# Designing a nanobody against ribonuclease VapC

Target, ribonuclease VapC: MNFLLDTNVLSEAQRPTPSARALAWLDAIDEDRVFLSVASIAELRRGVALLDEGRRRSALAAWLANDLPARFGGRILPIDQAVAERWGDLMAESRKTGTALSAMDGFFAATALARELTLVTRNVKDFAPFGVALLNPWED

Starting nanobody binder (numbered sequentially, not by antibody convention): QVQLVETGGGLVQPGGSLRLSCTASGFVFLLQNVTWYRQAPGKQRELVAVINPLGDETNYTDSVRGRFTISRDNTKNMVYLQMNSLKPEDTAVYYCNVETRTSWGQGTQVTVSS

Predicted structure:
């Protein structure tokens, strides 16, 4: 079973008190089965850009630019044509059924479906209508 | 589970310096606080220093504040403890750990004596 992390899992690095439950789950799985999307890179980079200049902005920028890629390498997945086409399908489905799915959440769902990954997220309700395999390590 | 290995201990004179290293496996290390502890013979293990995942926040026990510096290099999955102005009271086995790990490594012995 292979996993795609949403951005909230990575944001634990910014919390003063990270979730012990979520981290214990991550520690129990094989690192080689864990993937990221460039959509998370985009969201985290936006977060860097919104911070005032200072120690924390510099630390997050370095963590994003250097630390995260050093550990994940080729497991940071692009939004390629297959993901983009699946995204288009999901956005149309969202509109036709009236079921909300943000553009960014759409990229996580599309990546998970196109690559046959289980999406690891706190926001299971947002994805459940779209047929994505889901796991919430903050809860049972 | 994340594996942690402590290195860099040794024998040093009072006033000397040492740099300890904590080498980790696994990506979950990027997401966790890392804490250095020490245990002197016959004493309970005590917290020495802590560093957050981004490396921008640190705390120290009072007896080492100003003398010890914790830092991390996440690209190498490593945390360091720079120990300056060492005193005989700093003699102990030093351990690093993270919140998800329930066991302790071998540690690294620091001995400060003339």
């Amino acid at each position: 079973m292979n996993f795609l992390l949403d951005t909230n899992v990575l944001s634990e690095a910014q919390r003063p008190t990270p979730s012990a439950r979520a981290l214990a789950w991550l520690d129990a799985i094989d690192e080689d089965r864990v993937f990221l999307s460039v959509a998370s890179i985009a969201e985290l980079r936006r977060g860097v850009a919104l911070l005032d200049e200072g120690r924390r902005r510099s630390a997050l920028a370095a963590w994003l630019a250097n630390d995260l890629p050093a550990r994940f390498g080729g497991r940071i997945l692009p939004i390629d044509q297959a993901v983009a086409e699946r995204w288009g399908d999901l956005m149309a489905e969202s509109r036709k059924t009236g079921t909300a799915l943000s553009a960014m959440d759409g990229f996580f769902a599309a990546t998970a479906l196109a690559r046959e990954l289980t999406l690891v997220t706190r926001n299971v309700k947002d994805f459940a209508p779209f047929g994505v395999a889901l796991l919430n390590p903050w809860e049972d | 589970q994340v594996q942690l290995v402590e290195t860099g201990g040794g024998l040093v004179q009072p006033g000397g310096s040492l740099r300890l290293s904590c080498t980790a496996s696994g990506f979950v290390f990027l997401l966790q606080n890392v804490t250095w502890y020490r245990q002197a013979p016959g004493k309970q293990r005590e917290l020495v220093a802590v560093i957050n995942p981004l490396g921008d926040e640190t705390n120290y026990t009072d007896s080492v504040r100003g003398r010890f510096t914790i830092s991390r290099d996440n690209t190498k999955n490593m945390v360091y403890l720079q120990m300056n102005s060492l005193k005989p009271e700093d003699t102990a086995v030093y351990y690093c750990n993270v919140e998800t790990r329930t066991s302790w490594g071998q540690g690294t012995q620091v001995t400060v004596s003339s």

All structures and outcomes here come from computer predictions of the binding interface, not from measurements.

## Trial 1: V28K and T100K

The binder's Val28, in CDR1, lay against target Leu23, Leu26 and Asp27, while Thr100, in CDR3, touched target Leu23 and Ala24. Making both lysine brought a large predicted loss. No reliable pose emerged, though charged side chains plausibly suited this mostly nonpolar patch poorly.

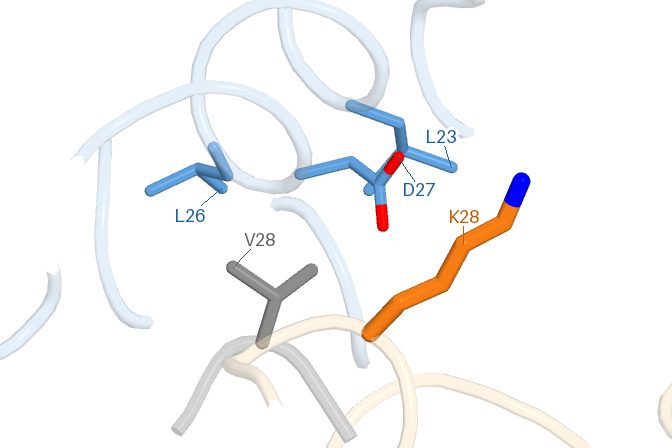
V28K beside target Leu23, Leu26 and Asp27, with the old side chain gray, the new one orange and target residues blue. The close-ups each come from a single predicted structure, whose polar contacts are dashed; the text counts only contacts that most of the models share.

## Trial 2: V28R and P53V

Val28 became arginine, and CDR2's Pro53, which rested on target Ala13, became valine. The predicted loss was large. Val53 reached target Ala13 and Gln14, but Arg28 only grazed target Asp27, and binder Leu30 and Leu31 each lost a leucine partner. Weaker nonpolar packing was a likely cause.

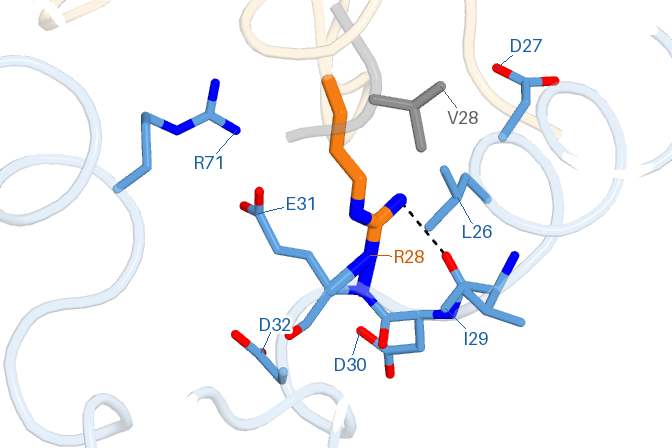
V28R near target Leu26, Asp27 and Glu31.

## Trial 3: V28S and L31F

Serine replaced Val28, and phenylalanine replaced CDR1's Leu31, which had touched target Ala13, Leu23 and Trp63. A large predicted loss followed. The pose shifted, with Ser28 hydrogen-bonding to target Glu31 and Phe31 meeting target Leu10, Trp63, Leu68 and Phe72. Binder Phe27 lost packing, suggesting that the new contacts came at the loop's expense.

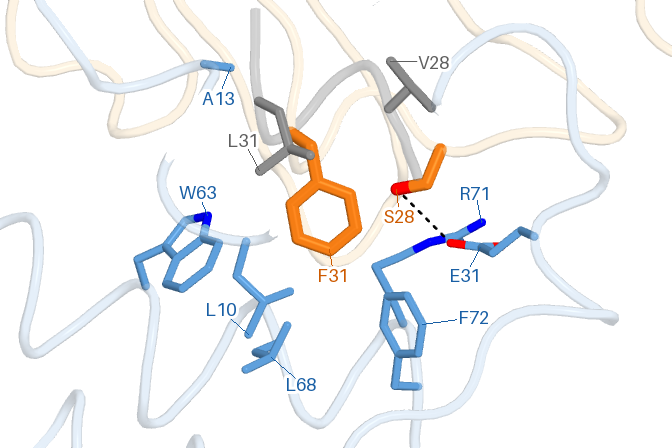
L31F and V28S among target Leu10, Glu31, Trp63 and Phe72.

## Trial 4: G26I and D56K

CDR1's Gly26 only brushed target Glu31 and Arg71, whereas CDR2's Asp56 formed a salt bridge with target Arg56 and a backbone hydrogen bond to Arg55. Together, the mutations gave a large predicted loss. The pose was uncertain, but lysine may have been repelled by the arginines, and isoleucine may have constrained a flexible backbone.

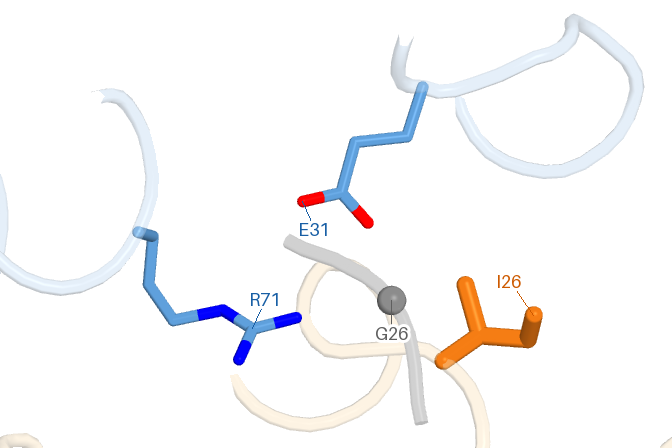
G26I near target Glu31 and Arg71, with the variant laid onto the parent's pose.

## Trial 5: L30R and E57A

CDR1's Leu30 packed against target Asp67, Leu68 and Arg71 and made a backbone hydrogen bond to Trp63. CDR2's Glu57 hardly reached target Arg56. This pair produced a large predicted loss, with no dependable pose. Replacing a well-packed leucine with a positive charge near target Arg71 was the likelier culprit.

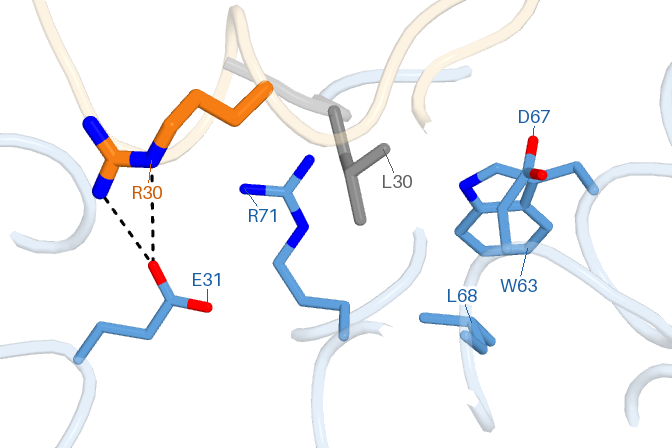
L30R near target Trp63, Asp67, Leu68 and Arg71.

## Trial 6: Q32R and P53F

CDR1's Gln32 touched only target Leu23, and Pro53 only target Ala13. Changing them to arginine and phenylalanine yielded a large predicted gain, and this variant became the parent.

Arg32 kept the Leu23 contact and added a salt bridge to target Asp27, while Phe53 packed against target Gln14 and Trp63. CDR1 also rearranged: Gly26 made a backbone-to-backbone hydrogen bond with target Glu31, and Val28 moved onto target Glu31, Val34 and Phe72. Both charge pairing and aromatic packing could have helped, but their shares were not separated.

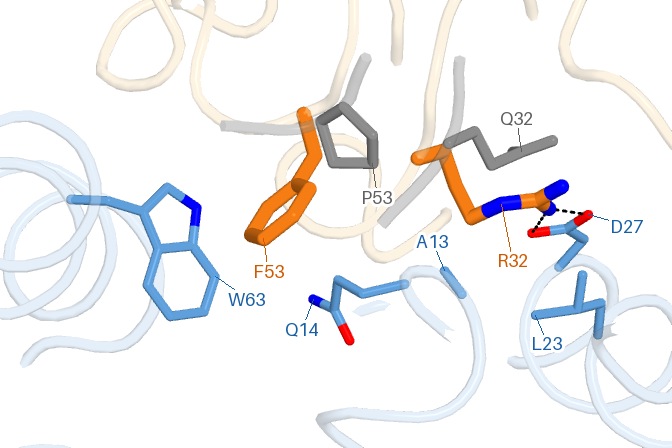
P53F and Q32R with target Gln14, Leu23, Asp27 and Trp63.

## Trial 7: F27Y and L54R

In the new parent, CDR1's Phe27 touched target Asp27, and CDR2's Leu54 lay across target Arg56, Ala59, Leu60 and Trp63. The mutations left the prediction essentially unchanged, so the parent stayed. Tyr27 hydrogen-bonded to target Arg75 and the Glu31 backbone, taking over packing from Val28. Arg54 lost Trp63 and sat near the like-charged target Arg56, so benefits and costs may have cancelled.

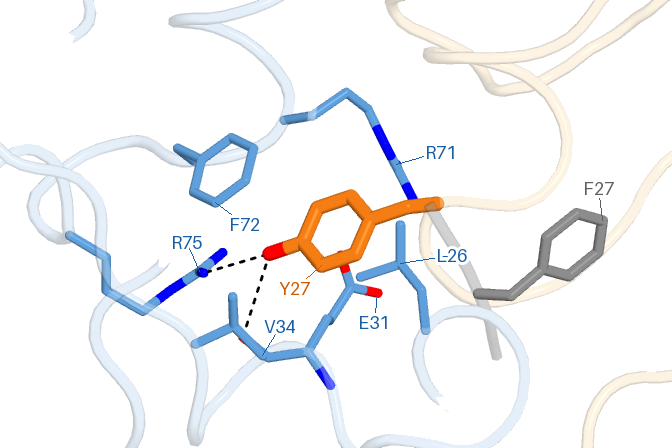
F27Y near target Glu31, Val34, Phe72 and Arg75, with the parent laid onto the new pose.

## Trial 8: F53L and T100V

Phe53 packed against target Gln14 and Trp63, while Thr100 now touched target Ala20 and hydrogen-bonded to Asp27. There was no appreciable predicted change, and neither mutation was kept. Leu53 touched target Ala13 and Gln14, and Val100 merely skimmed Ala20. Apparently neither the ring nor the threonine's hydrogen bond was essential.

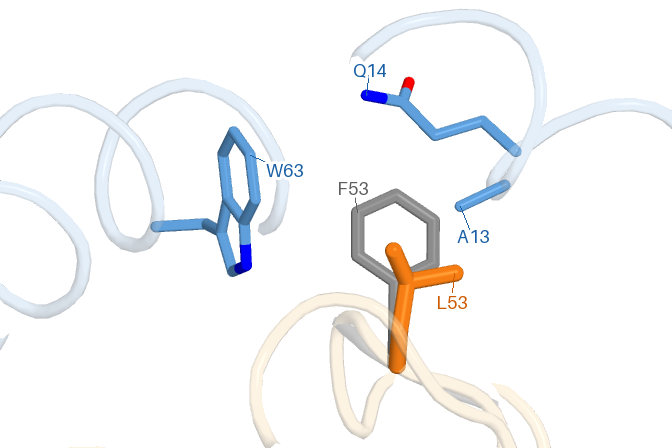
F53L beside target Ala13, Gln14 and Trp63.

## Trial 9: L31T and R32M

Leu31 sat against target Leu10 and Trp63, and Arg32 paired with target Asp27. Substituting threonine and methionine caused a large predicted loss. Thr31 gained a backbone hydrogen bond to target Gln14 but lost Trp63, and Met32 retained only target Leu23. The missing salt bridge, the reduced packing or both could have been responsible.

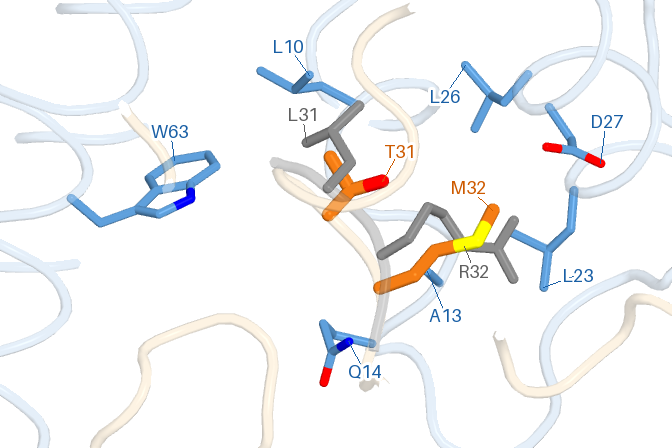
L31T and R32M near target Leu10, Leu23, Asp27 and Trp63.

## Trial 10: V28Y and R32N

Tyrosine replaced Val28, which had touched target Glu31, Val34 and Phe72, and asparagine replaced the salt-bridging Arg32. The result was a predicted loss. Tyr28 moved to target Leu23, Leu26 and Asp27, while Asn32 made only faint contact with target Ala13 and Gln14. As in trial 9, removing arginine accompanied a loss, suggesting that its charge mattered.

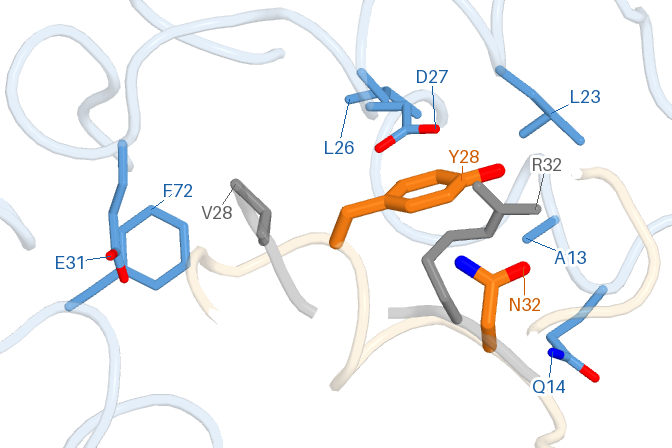
V28Y and R32N near target Gln14, Leu23, Leu26 and Asp27.

## Trial 11: F27Y and L54I

Phe27, against target Asp27, became tyrosine, and Leu54, on the target patch from Arg56 to Trp63, became isoleucine. The prediction stayed about level, and the parent was retained. Ile54 kept target Ala59, Leu60 and Trp63. Tyr27 again took Val28's place on target Glu31 and Val34, probably exchanging contacts more than adding them.

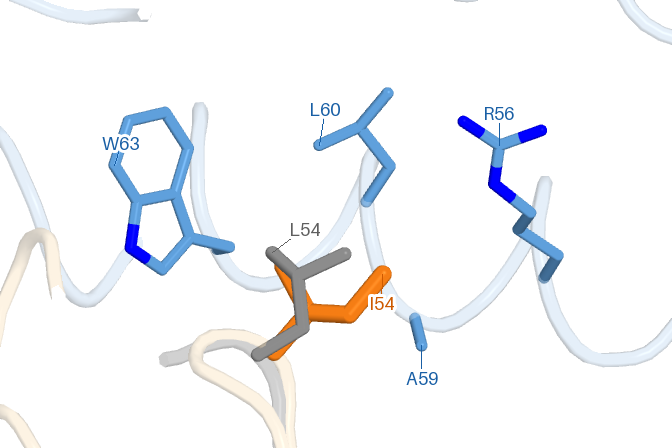
L54I against target Arg56, Ala59, Leu60 and Trp63.

## Trial 12: V28L and L54I

Leucine replaced Val28 at target Glu31, Val34 and Phe72, and isoleucine again replaced Leu54 beside target Leu60 and Trp63. A predicted gain made this variant the parent.

Both residues kept their predecessors' partners. Binder Asn33 and the Leu31 backbone gained hydrogen bonds to target Gln14, and Phe53 reached target Leu60, although Thr100 lost its hydrogen bond. The longer Leu28 may have filled its site better, but neither mutation was tested alone.

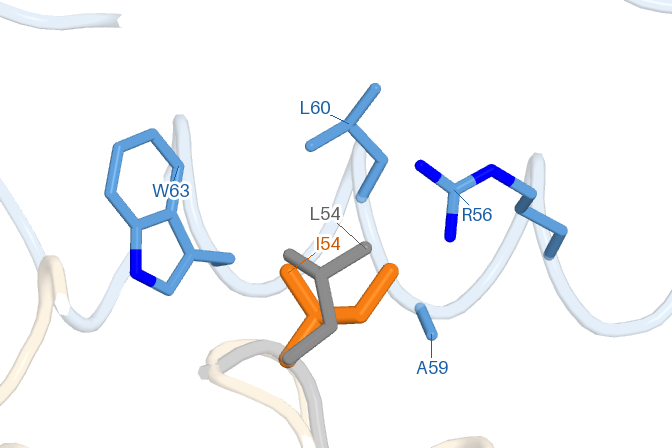
L54I with target Arg56, Ala59, Leu60 and Trp63.

## Trial 13: L30Y and L31F

Leu30 contacted target Trp63, Asp67, Leu68 and Arg71, and Leu31 packed against target Leu10 and Trp63. Making both aromatic led to a large predicted loss. Tyr30 shifted toward target Glu31 and Phe72, and Phe31 extended to target Leu68 and Phe72. Binder Gly26, Phe27 and Leu28 all lost contacts, so the rings probably crowded the loop.

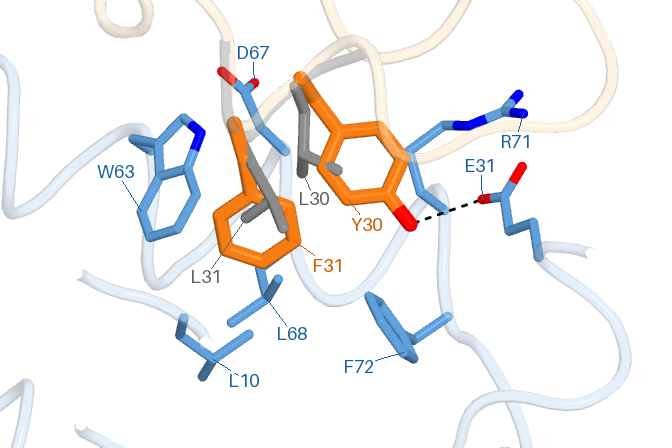
L30Y and L31F among target Glu31, Trp63, Leu68 and Phe72.

## Trial 14: L28Y and D56E

Leu28 packed against target Glu31, Val34 and Phe72, and Asp56 held its salt bridge to target Arg56. Tyrosine and glutamate made little predicted difference and were not adopted. Tyr28 scarcely reached target Asp27, while Glu56 kept the backbone hydrogen bond to target Arg55 but lacked the salt bridge. The contacts did not explain this tolerance.

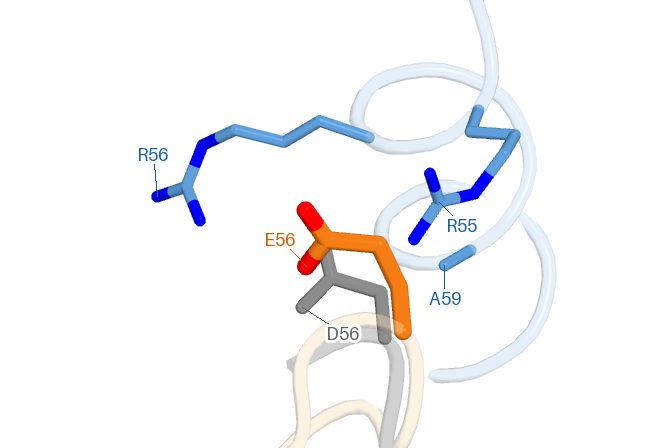
D56E beside target Arg55, Arg56 and Ala59.

## Trial 15: G26S and N33T

In CDR1, Gly26 bonded to the backbone of target Glu31, and Asn33 hydrogen-bonded to target Gln14. Serine and threonine here gave a large predicted loss. Ser26 bonded to target Asp27 instead, Thr33 had no lasting contact, and Leu28 lost target Glu31 and Val34. The loop's fit may have depended on glycine's flexibility, asparagine's hydrogen bond or both.

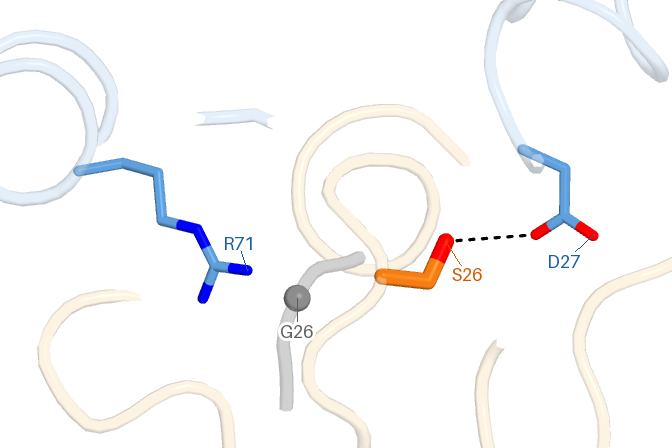
G26S near target Asp27 and Arg71, with the parent laid onto the new pose.

## Trial 16: I54T and G55P

Ile54 covered target Arg56, Ala59, Leu60 and Trp63, while its CDR2 neighbor Gly55 had no stable contact. The mutations produced a large predicted loss. Thr54 kept Leu60 and Trp63 and made a backbone hydrogen bond to target Gln14, and Pro55 touched target Arg56. However, Phe53 lost target Leu60, and Gly26 and Leu31 lost hydrogen bonds. Reduced packing or proline's rigidity may have unsettled the fit.

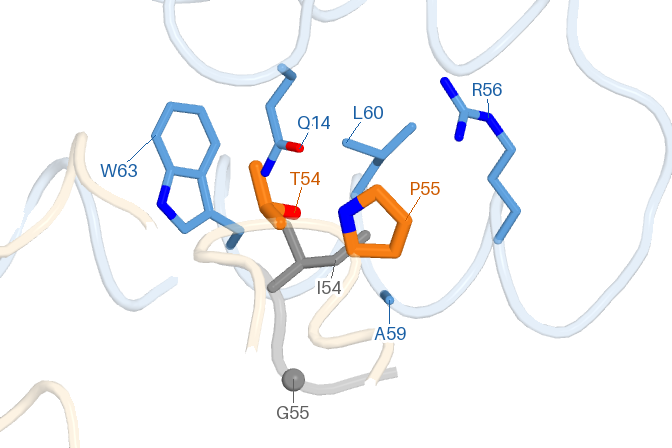
I54T and G55P near target Gln14, Arg56, Leu60 and Trp63.

## What this target wants from a binder

The best design came from trial 12. It carried V28L, Q32R, P53F and L54I, with a confidently modelled interface and a large predicted gain over the start.

Final nanobody: QVQLVETGGGLVQPGGSLRLSCTASGFLFLLRNVTWYRQAPGKQRELVAVINFIGDETNYTDSVRGRFTISRDNTKNMVYLQMNSLKPEDTAVYYCNVETRTSWGQGTQVTVSS

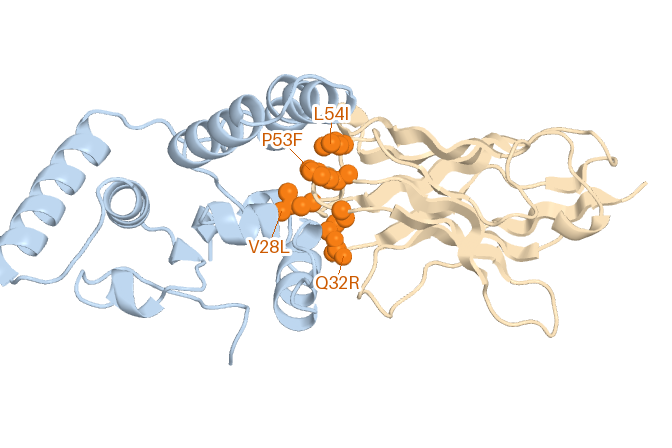
The whole final complex, with the target pale blue, the binder pale orange and the changed side chains as orange spheres.

The predictions favor a binder that lays CDR1 and CDR2 across the target's helices, supported by framework Asn74 and Thr75 at target Asp67, Ala70 and Arg71. Because mutations came in pairs, individual preferences remain inferences.

In CDR1, they favor leucines at 28, 30 and 31, against target Val34 and Phe72, Leu68, and Leu10 and Trp63, respectively. Arg32 supplies a positive partner for target Asp27, while Gly26 and Asn33 hydrogen-bond to target Glu31 and Gln14. In CDR2, they favor a sizable hydrophobic residue at 53, isoleucine or leucine at 54 against target Leu60 and Trp63, and an acidic residue at 56 facing target Arg55 and Arg56.

The predictions argue against positive charge at binder positions 28, 30 or 56, rings at 30 or 31, removing Arg32, and replacing Gly26 or Gly55. New contacts often failed to pay when the surrounding loop lost its own.